A tryptophan in a loop was the most distinctive residue of this site on the target, a YdhG-like domain-containing protein from Pseudomonadota. The binder was a helical miniprotein of 85 residues. All structures and effects described here came from computation, and none was measured by experiment.

Target sequence: MSALFRLSGAVRSAPEVAAWFGASGAGQRRFIEPWFDRIRACGADVVELLHDGHPTACIQDAAFAYVDTFAAHSNIGFFHGTELPDPAGLLEGTGKRMRHVKLRWGRETDDVALQALIDAAYRDIRMRLGR

Starting binder: MTVEEIFKQNGGNLAAIQYYIITVLAPEFVNNPDQYIEQAEKLLAKASEKDRKTAQELLNWFLAVREEEAREGSDDEGGKKSYYQ

Here is the predicted structure of the unmutated complex.
Amino acid sequence: MSALFRLSGAVRSAPEVAAWFGASGAGQRRFIEPWFDRIRACGADVVELLHDGHPTACIQDAAFAYVDTFAAHSNIGFFHGTELPDPAGLLEGTGKRMRHVKLRWGRETDDVALQALIDAAYRDIRMRLGR
Amino acid sequence: MTVEEIFKQNGGNLAAIQYYIITVLAPEFVNNPDQYIEQAEKLLAKASEKDRKTAQELLNWFLAVREEEAREGSDDEGGKKSYYQ
Repeated sequence: MSALFRLSGAVRSAPEVAAWFGASGAGQRRFIEPWFDRIRACGADVVELLHDGHPTACIQDAAFAYVDTFAAHSNIGFFHGTELPDPAGLLEGTGKRMRHVKLRWGRETDDVALQALIDAAYRDIRMRLGR
Repeated sequence: MTVEEIFKQNGGNLAAIQYYIITVLAPEFVNNPDQYIEQAEKLLAKASEKDRKTAQELLNWFLAVREEEAREGSDDEGGKKSYYQ
């Protein structure tokens, strides 16, 4: 069982996360915000912080997902992504534990499959915490 | 629709312009970036002082999109990718 990503300071509603979505030049961030909202909605125990400049979701101090933006795409990242079932093949990345889904401009997203990954990540981190 | 028309339609607000482009024009924009870059350059060249910063930021974003798309579409045997998420 791989180690947890323990991050201090996560709260239910982080001002720095709200500011990140509201920042100047935030059109890309507005695009990914509904997906971070879906991450938040996984459960009442989801808390958040801005970690390494990215909105990051945790249960307690255990990180499980984040979002970020780039010039031509956005990422939804999963800290324990190698452990997630991915029948639609959405996960990318070469990290030891982390994976992400790229949401490229001009490409359709399999929203059902992506929501399933988000739900699986939430269940996975709860399992690791004995919940 | 031209870059100038999109700029005016969205009140010169960078976030609104970007959101419109991402959600409405993205296939055409990412596949044919040079025409939009040329239009953004013309917009910047004639921008009022009020709009100059936004026009510059819009052009910079278009250039960054083209650069990112060129890396994704090229042979990257010698290229490096960031491993940060």

On the binder's second helix, Ile22 lay against the target's Gln28, Phe31 and Trp105, and Gln18 hydrogen-bonded to the target backbone at Gly27. Binder Leu14, Tyr19, Ala26 and Pro27 rested on target Gly25, Arg30, Trp105 and Gly106, respectively. From the third helix, Trp61, Val65, Glu68 and Glu69 met the target loop containing Ala71 and Ala72. Each variant was made from, and compared with, the best binder so far, called the template.

With Ala15 to Tyr, Thr23 to Val, Glu68 to Arg and Gln85 to Phe installed, the binder was predicted to be inferior. In a different pose, Arg68 paired with target Asp68 and lay on Phe70, giving up the glutamate's hydrogen bonds to target Ala71, Ala72 and His73. Tyr15 and Val23 reached target Trp105, and Phe85 met target Arg97, apparently without making up the loss.

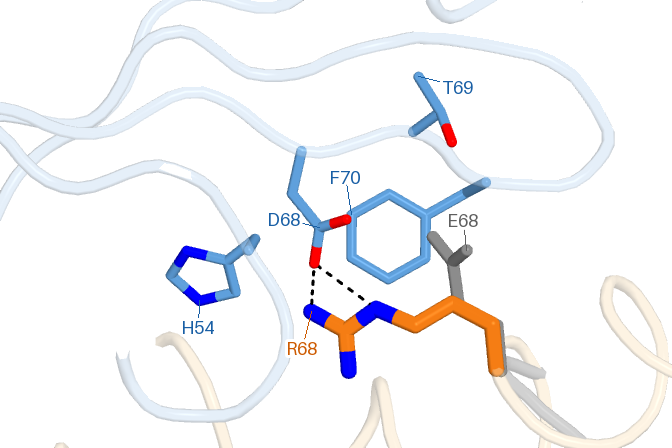
Glu68 to Arg near target His54, Asp68 and Phe70, with the old binder laid onto the new pose (old side chain gray, new orange, target residues blue). Only one of the repeated predictions is pictured each time, with dashes for its possible hydrogen bonds; the description keeps to bonds found in a majority of the models.

Leu14 to Phe, Gln18 to Ile, Val65 to Ala and Gln85 to His read as a large loss in predicted affinity. No reliable pose emerged. Isoleucine cannot make the glutamine's hydrogen bond to target Gly27, and alanine offers less surface to target Ala71 and Ala72, but no one change could be blamed.

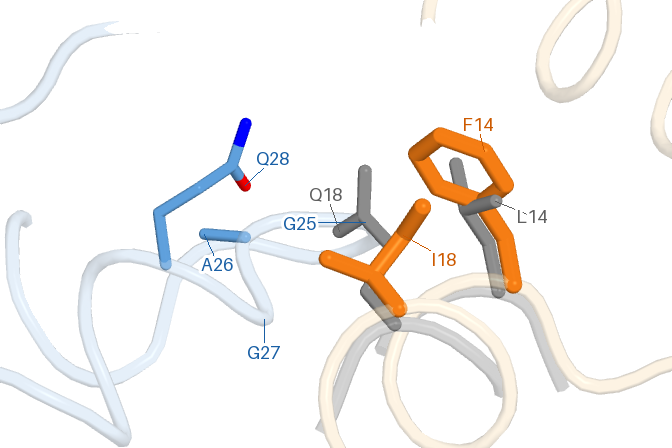
Gln18 to Ile and Leu14 to Phe beside target Gly25 through Gln28.

The computed effect of Trp61 to Val on binding was unfavorable. Tryptophan had both covered target Ala71 and hydrogen-bonded to its backbone, whereas the small valine made no lasting contact. The binder shifted, bringing its Ile21 and Val65 onto target Trp105, which suggested that the indole had helped set the pose.

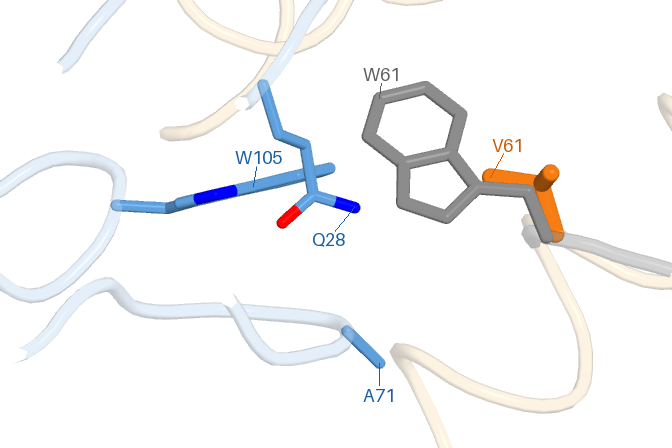
Trp61 to Val with target Gln28, Ala71 and Trp105.

The binding prediction for Lys81 to Ser was a gain. Neither residue, in the binder's tail, kept a steady hold on the target, so the contacts did not explain the result. This variant became the template.

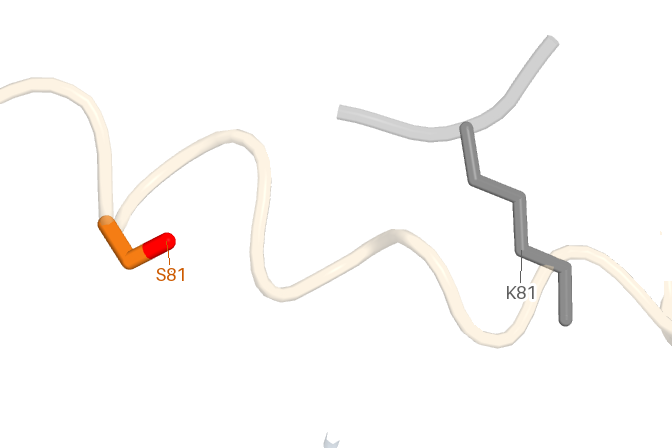
Lys81 to Ser, with the old binder laid onto the new pose and no target residue close enough to draw.

Glu41 to Gln was modelled as about level with the template, which was kept. This position on the second helix was out of contact with the target whether charged or neutral.

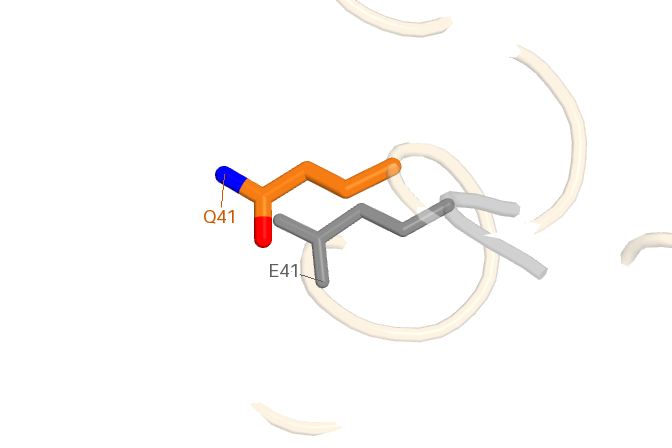
Glu41 to Gln, with no target residue close enough to draw.

The Gln85 to Met variant was predicted to be the weaker binder. The terminal glutamine had grazed target Phe5 and Arg97, and methionine only brushed target Tyr66. Such faint contacts offered no clear reason for the loss.

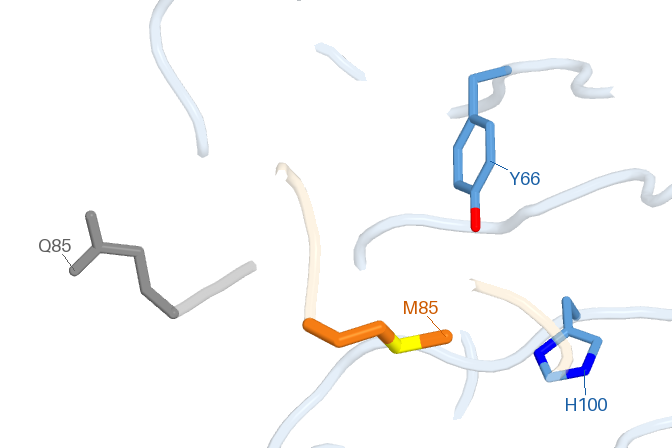
Gln85 to Met near target Tyr66 and His100, with the old binder laid onto the new pose.

With Ala16 to Trp, Gln18 to Met, Lys80 to Thr and Tyr84 to Met in place, the binder was expected to be far inferior. Met18 lay against target Gln28 but lacked the hydrogen bond to Gly27, and Thr80 gave up a salt bridge to target Asp68. Trp16 found no steady partner, while Met84 added target Phe79 to that position's contacts. The two lost polar links were plausible causes, though neither was tested alone.

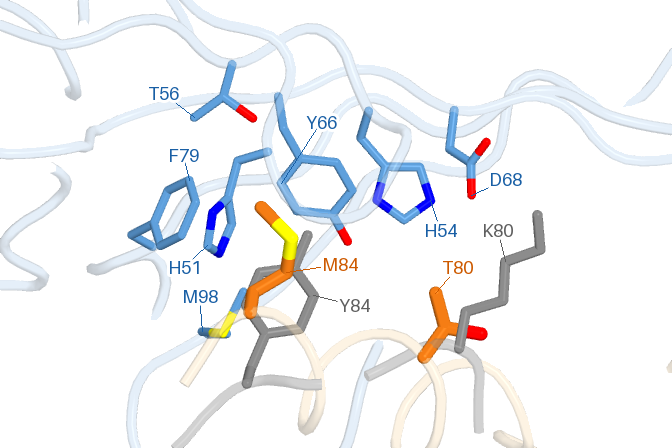
Tyr84 to Met and Lys80 to Thr among target Tyr66, Asp68, Phe79 and Met98.

Glu68 to His read as a large drop in computed affinity. The glutamate had hydrogen-bonded to target His73 and the backbone of Ala71 and Ala72; with histidine, the binder could not be placed with confidence. A carboxylate can accept several hydrogen bonds at once, an arrangement an imidazole probably could not reproduce.

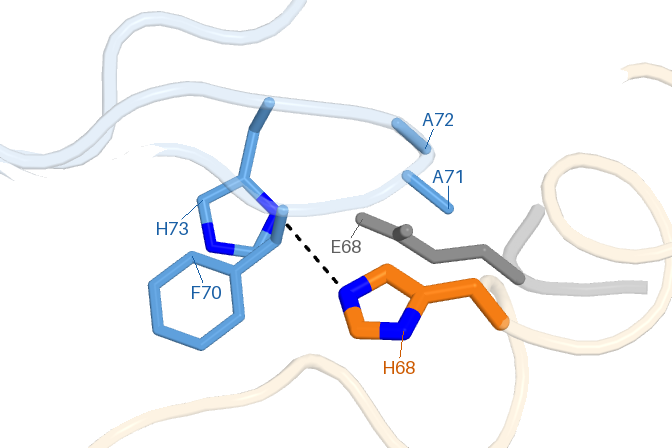
Glu68 to His beside target Phe70, Ala71, Ala72 and His73.

The predicted effect of Glu69 to Leu was favorable. In the template, this third-helix glutamate formed a salt bridge with target Arg107, and leucine instead settled against target Ala72. Nonpolar cover for that loop may have been worth more than the ion pair. Leu69 joined Ser81 in the template.

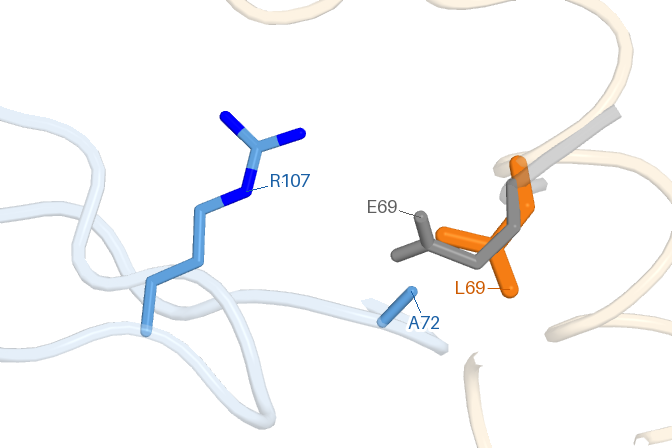
Glu69 to Leu with target Ala72 and Arg107.

The call for Ile22 to Tyr, Asp76 to Leu, Ser81 to Gly and Ser82 to Lys was a large predicted loss. Tyr22 kept the isoleucine's three partners, but the pose moved, parting binder Trp61 from target Ala71 and binder Val65 from target Ala72. Lys82 reached target Asp52, while Leu76 and Gly81 stayed unengaged. The bulkier ring may have displaced the binder, although this variant did not isolate it.

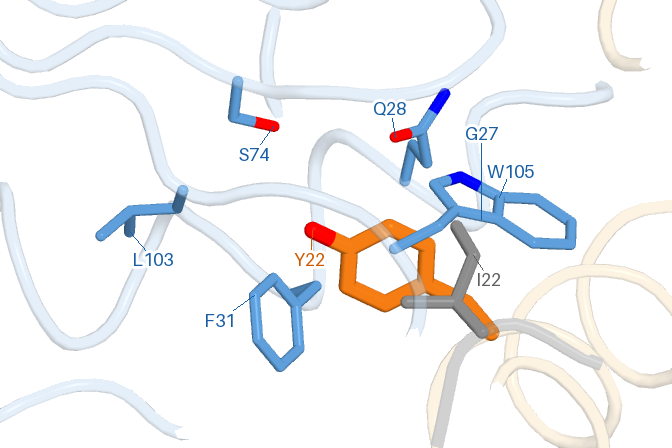
Ile22 to Tyr among target Gln28, Phe31 and Trp105.

Pro27 to Ala, Ala64 to Val, Asp76 to Tyr and Gln85 to Asn were modelled as a steep regression from the template. Ala27 retained little of the proline's contact with target Gly106, Val64 pressed on target Ala71, and Tyr76 had no steady partner. Asn85 gained a backbone hydrogen bond to target His100. The binder shifted, however, and again lost the contacts of Trp61 with target Ala71 and Val65 with target Ala72, probably the greater cost.

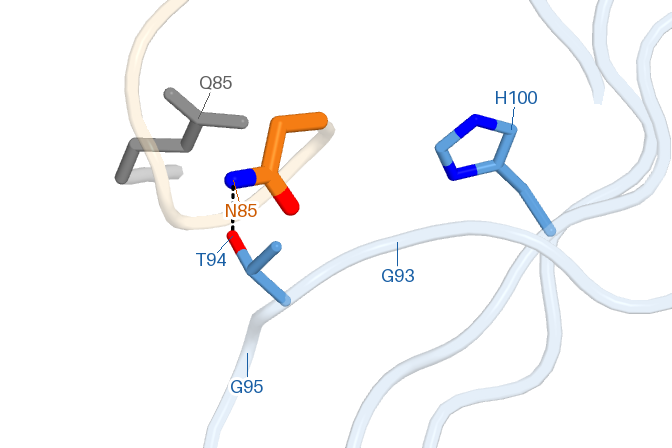
Gln85 to Asn near target Gly93, Thr94 and His100, with the old binder laid onto the new pose.

The variant combining Trp61 to Tyr, Glu68 to Asn, Leu69 to Tyr and Asp76 to His was predicted to be much the weaker binder. It had no dependable pose. Three side chains facing target Ala71 and Ala72 had been replaced together, which likely undid the grip on that loop.

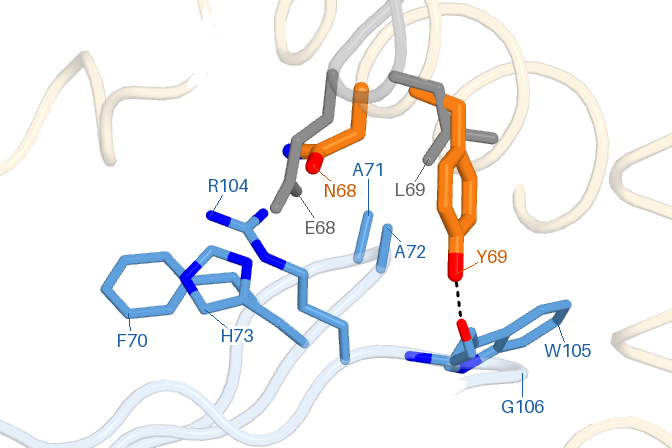
Glu68 to Asn and Leu69 to Tyr near target Ala71, Ala72, His73 and Trp105.

With Gly73 to Ala installed, the binder was computed to be about equivalent. Neither residue at this third-helix position engaged the target, and the template kept its glycine.

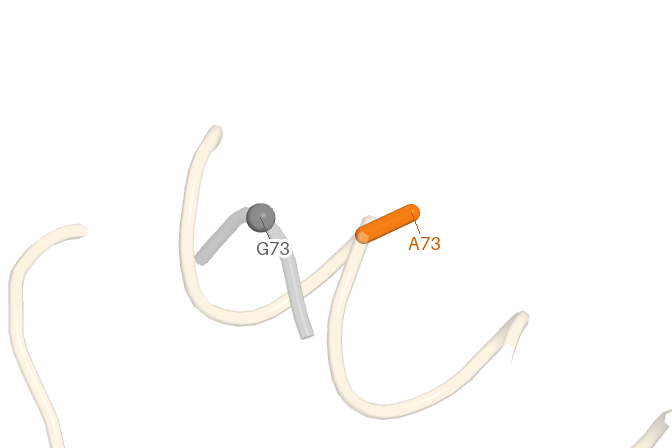
Gly73 to Ala, with no target residue close enough to draw.

Ala15 to Thr, Ala16 to Asp, Pro33 to Ile and Glu77 to Gly read as a gain in predicted affinity. Both alanines had only skimmed the target. Thr15 now hydrogen-bonded to the target backbone at Gly25 and Ala26, Asp16 formed a salt bridge with target Arg30, and binder Leu14 regained its contact with Gly25. Ile33 and Gly77 made no lasting contacts, so the new polar pair seemed the likeliest cause, though this was not isolated. All four changes entered the template.

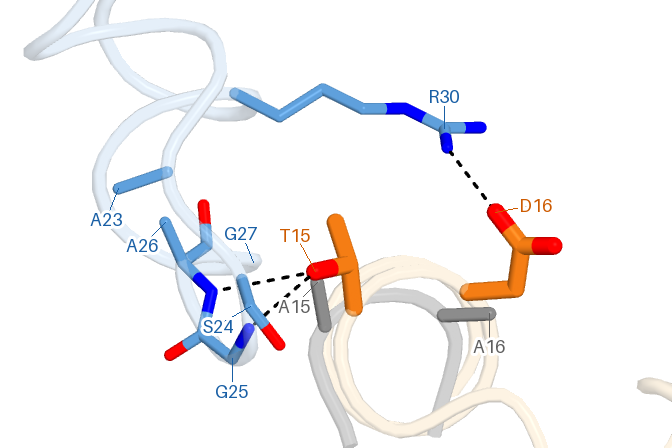
Ala15 to Thr and Ala16 to Asp beside target Gly25, Ala26 and Arg30.

The modelled effect of Trp61 to Phe was unfavorable. Phenylalanine lay against target Trp105 and lost both the packing and the hydrogen bond at target Ala71. An aromatic ring alone seemed insufficient without the indole's reach and NH donor.

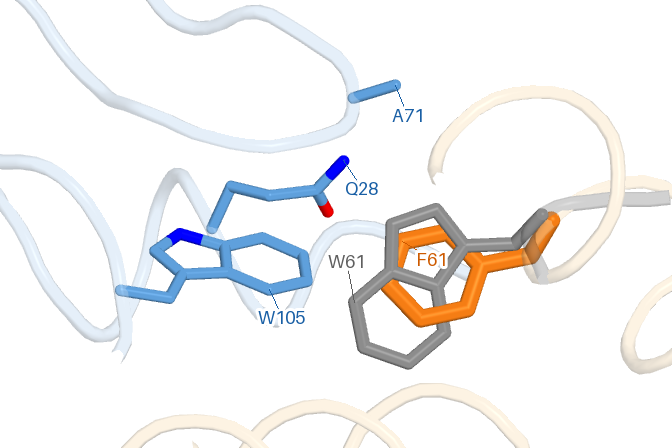
Trp61 to Phe with target Gln28, Ala71 and Trp105.

The binding prediction for Glu68 to Ser was a large loss. Serine scarcely reached target Ala71 and Ala72 and made none of the glutamate's hydrogen bonds. Binder Trp61 also left target Ala71 for Trp105, suggesting that its placement depended on the glutamate.

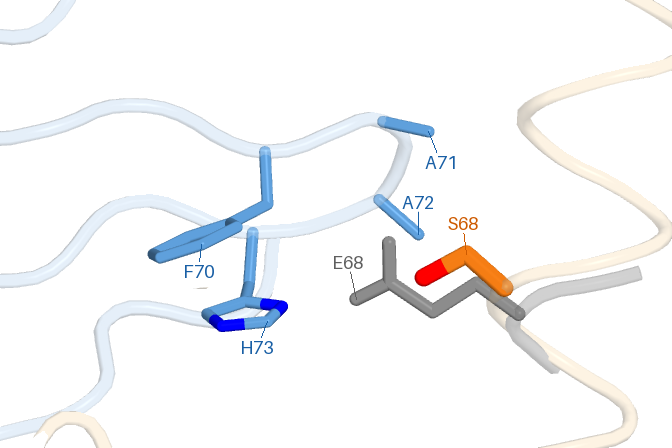
Glu68 to Ser beside target Phe70, Ala71, Ala72 and His73.

Ser81 to Lys brought no real change in computed binding, and the template stood. The serine had by now acquired a hydrogen bond to target Asn75. Lysine lost it, but binder Tyr84 and Gln85 gained backbone hydrogen bonds to target Asn75 and His100, perhaps in compensation. Serine's earlier advantage thus appeared to depend on context.

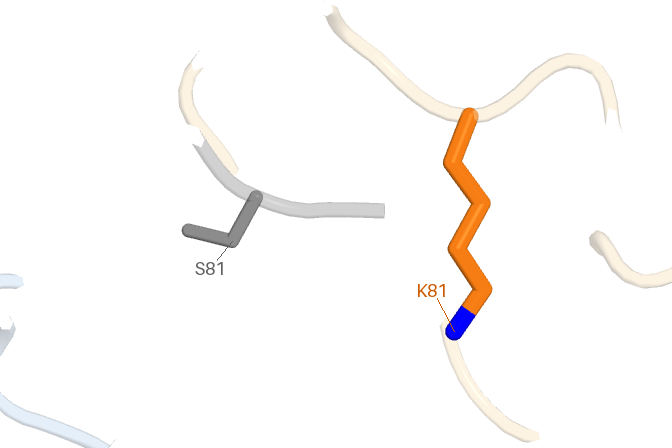
Ser81 to Lys, with the old binder laid onto the new pose and no target residue close enough to draw.

The Ile22 to Phe variant was predicted to bind far more weakly. The ring still met target Phe31 and Trp105 but no longer Gln28. Binder Tyr19 came off target Phe31, and binder Thr15 and Trp61 lost hydrogen bonds to target Ala26 and Ala71, respectively. As with tyrosine, an aromatic side chain here seemed too bulky to let both helices seat.

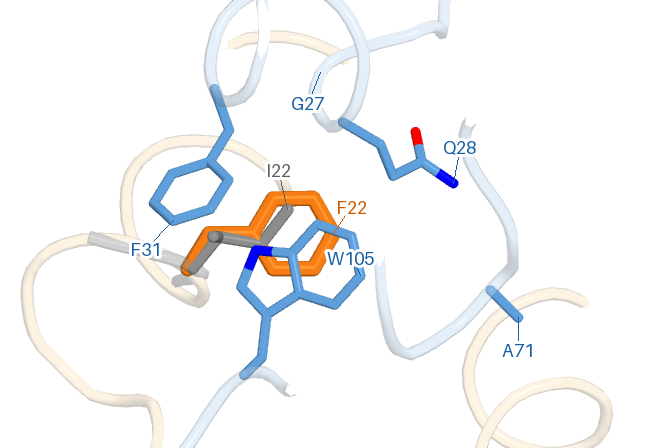
Ile22 to Phe among target Gln28, Phe31, Ala71 and Trp105.

With Gln18 to Ile, Trp61 to Met, Glu68 to Asn and Tyr83 to Ile installed, the binder was expected to be far inferior. Its pose was unresolved. Three side chains that bonded to the target backbone had gone, along with a ring resting on target His54, Tyr66 and Met98, and their shares of the loss could not be separated.

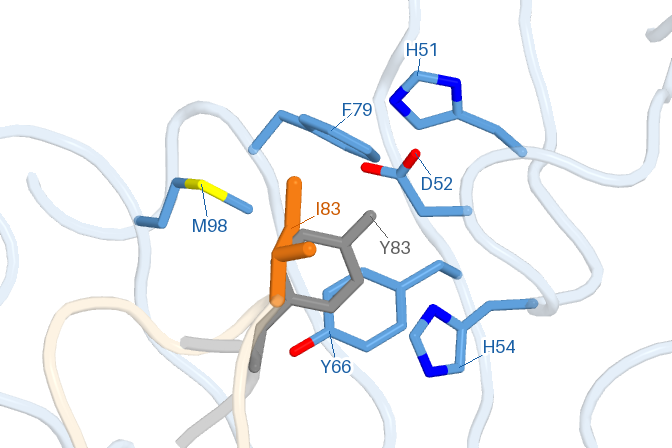
Tyr83 to Ile among target His54, Tyr66 and Met98.

The best design overall carried Ala15 to Thr, Ala16 to Asp, Pro33 to Ile, Glu69 to Leu, Glu77 to Gly and Lys81 to Ser. It was predicted to bind far better than the starting design, with a confidently modelled interface.

Final binder: MTVEEIFKQNGGNLTDIQYYIITVLAPEFVNNIDQYIEQAEKLLAKASEKDRKTAQELLNWFLAVREELAREGSDDGGGKSSYYQ

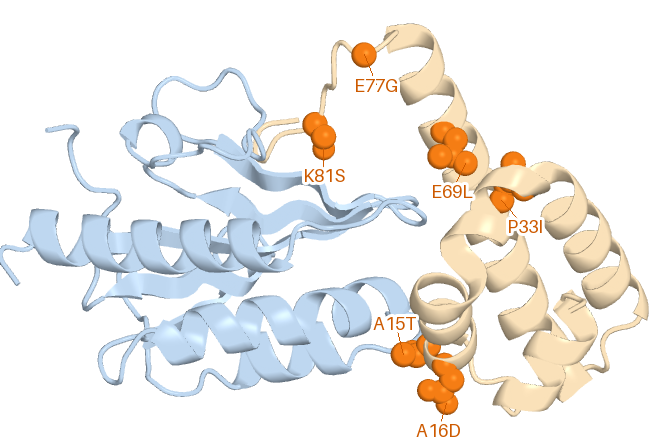
The final complex, with the target pale blue, the binder pale orange and side chains that differ from the start as orange spheres.

The predictions favored a binder that hydrogen-bonded to the target backbone in two places around a hydrophobic center. On the third helix, that meant the carboxylate of Glu68 and the indole of Trp61 at the target's Ala71 loop. At the center, it meant the aliphatic Ile22 against target Gln28, Phe31 and Trp105. Single changes supported all three choices. On the second helix, Thr15 and Gln18 bonded to target Gly25 through Gly27, and Asp16 paired with target Arg30, although the evidence for these came only from combined changes.

Leucine was favored at binder position 69, even though its contact with target Ala72 was not evident in the final model. That model also paired binder Glu72 with target Lys102 and Arg104 and laid binder Tyr83 on target His54, Tyr66 and Met98, neither position having been tested alone. Other tail contacts varied between models and were a poor guide. The predictions argued against aromatic bulk at position 22, against replacing Trp61 or Glu68, and against gaining contact with target Trp105 at the expense of the hold on its Ala71 loop.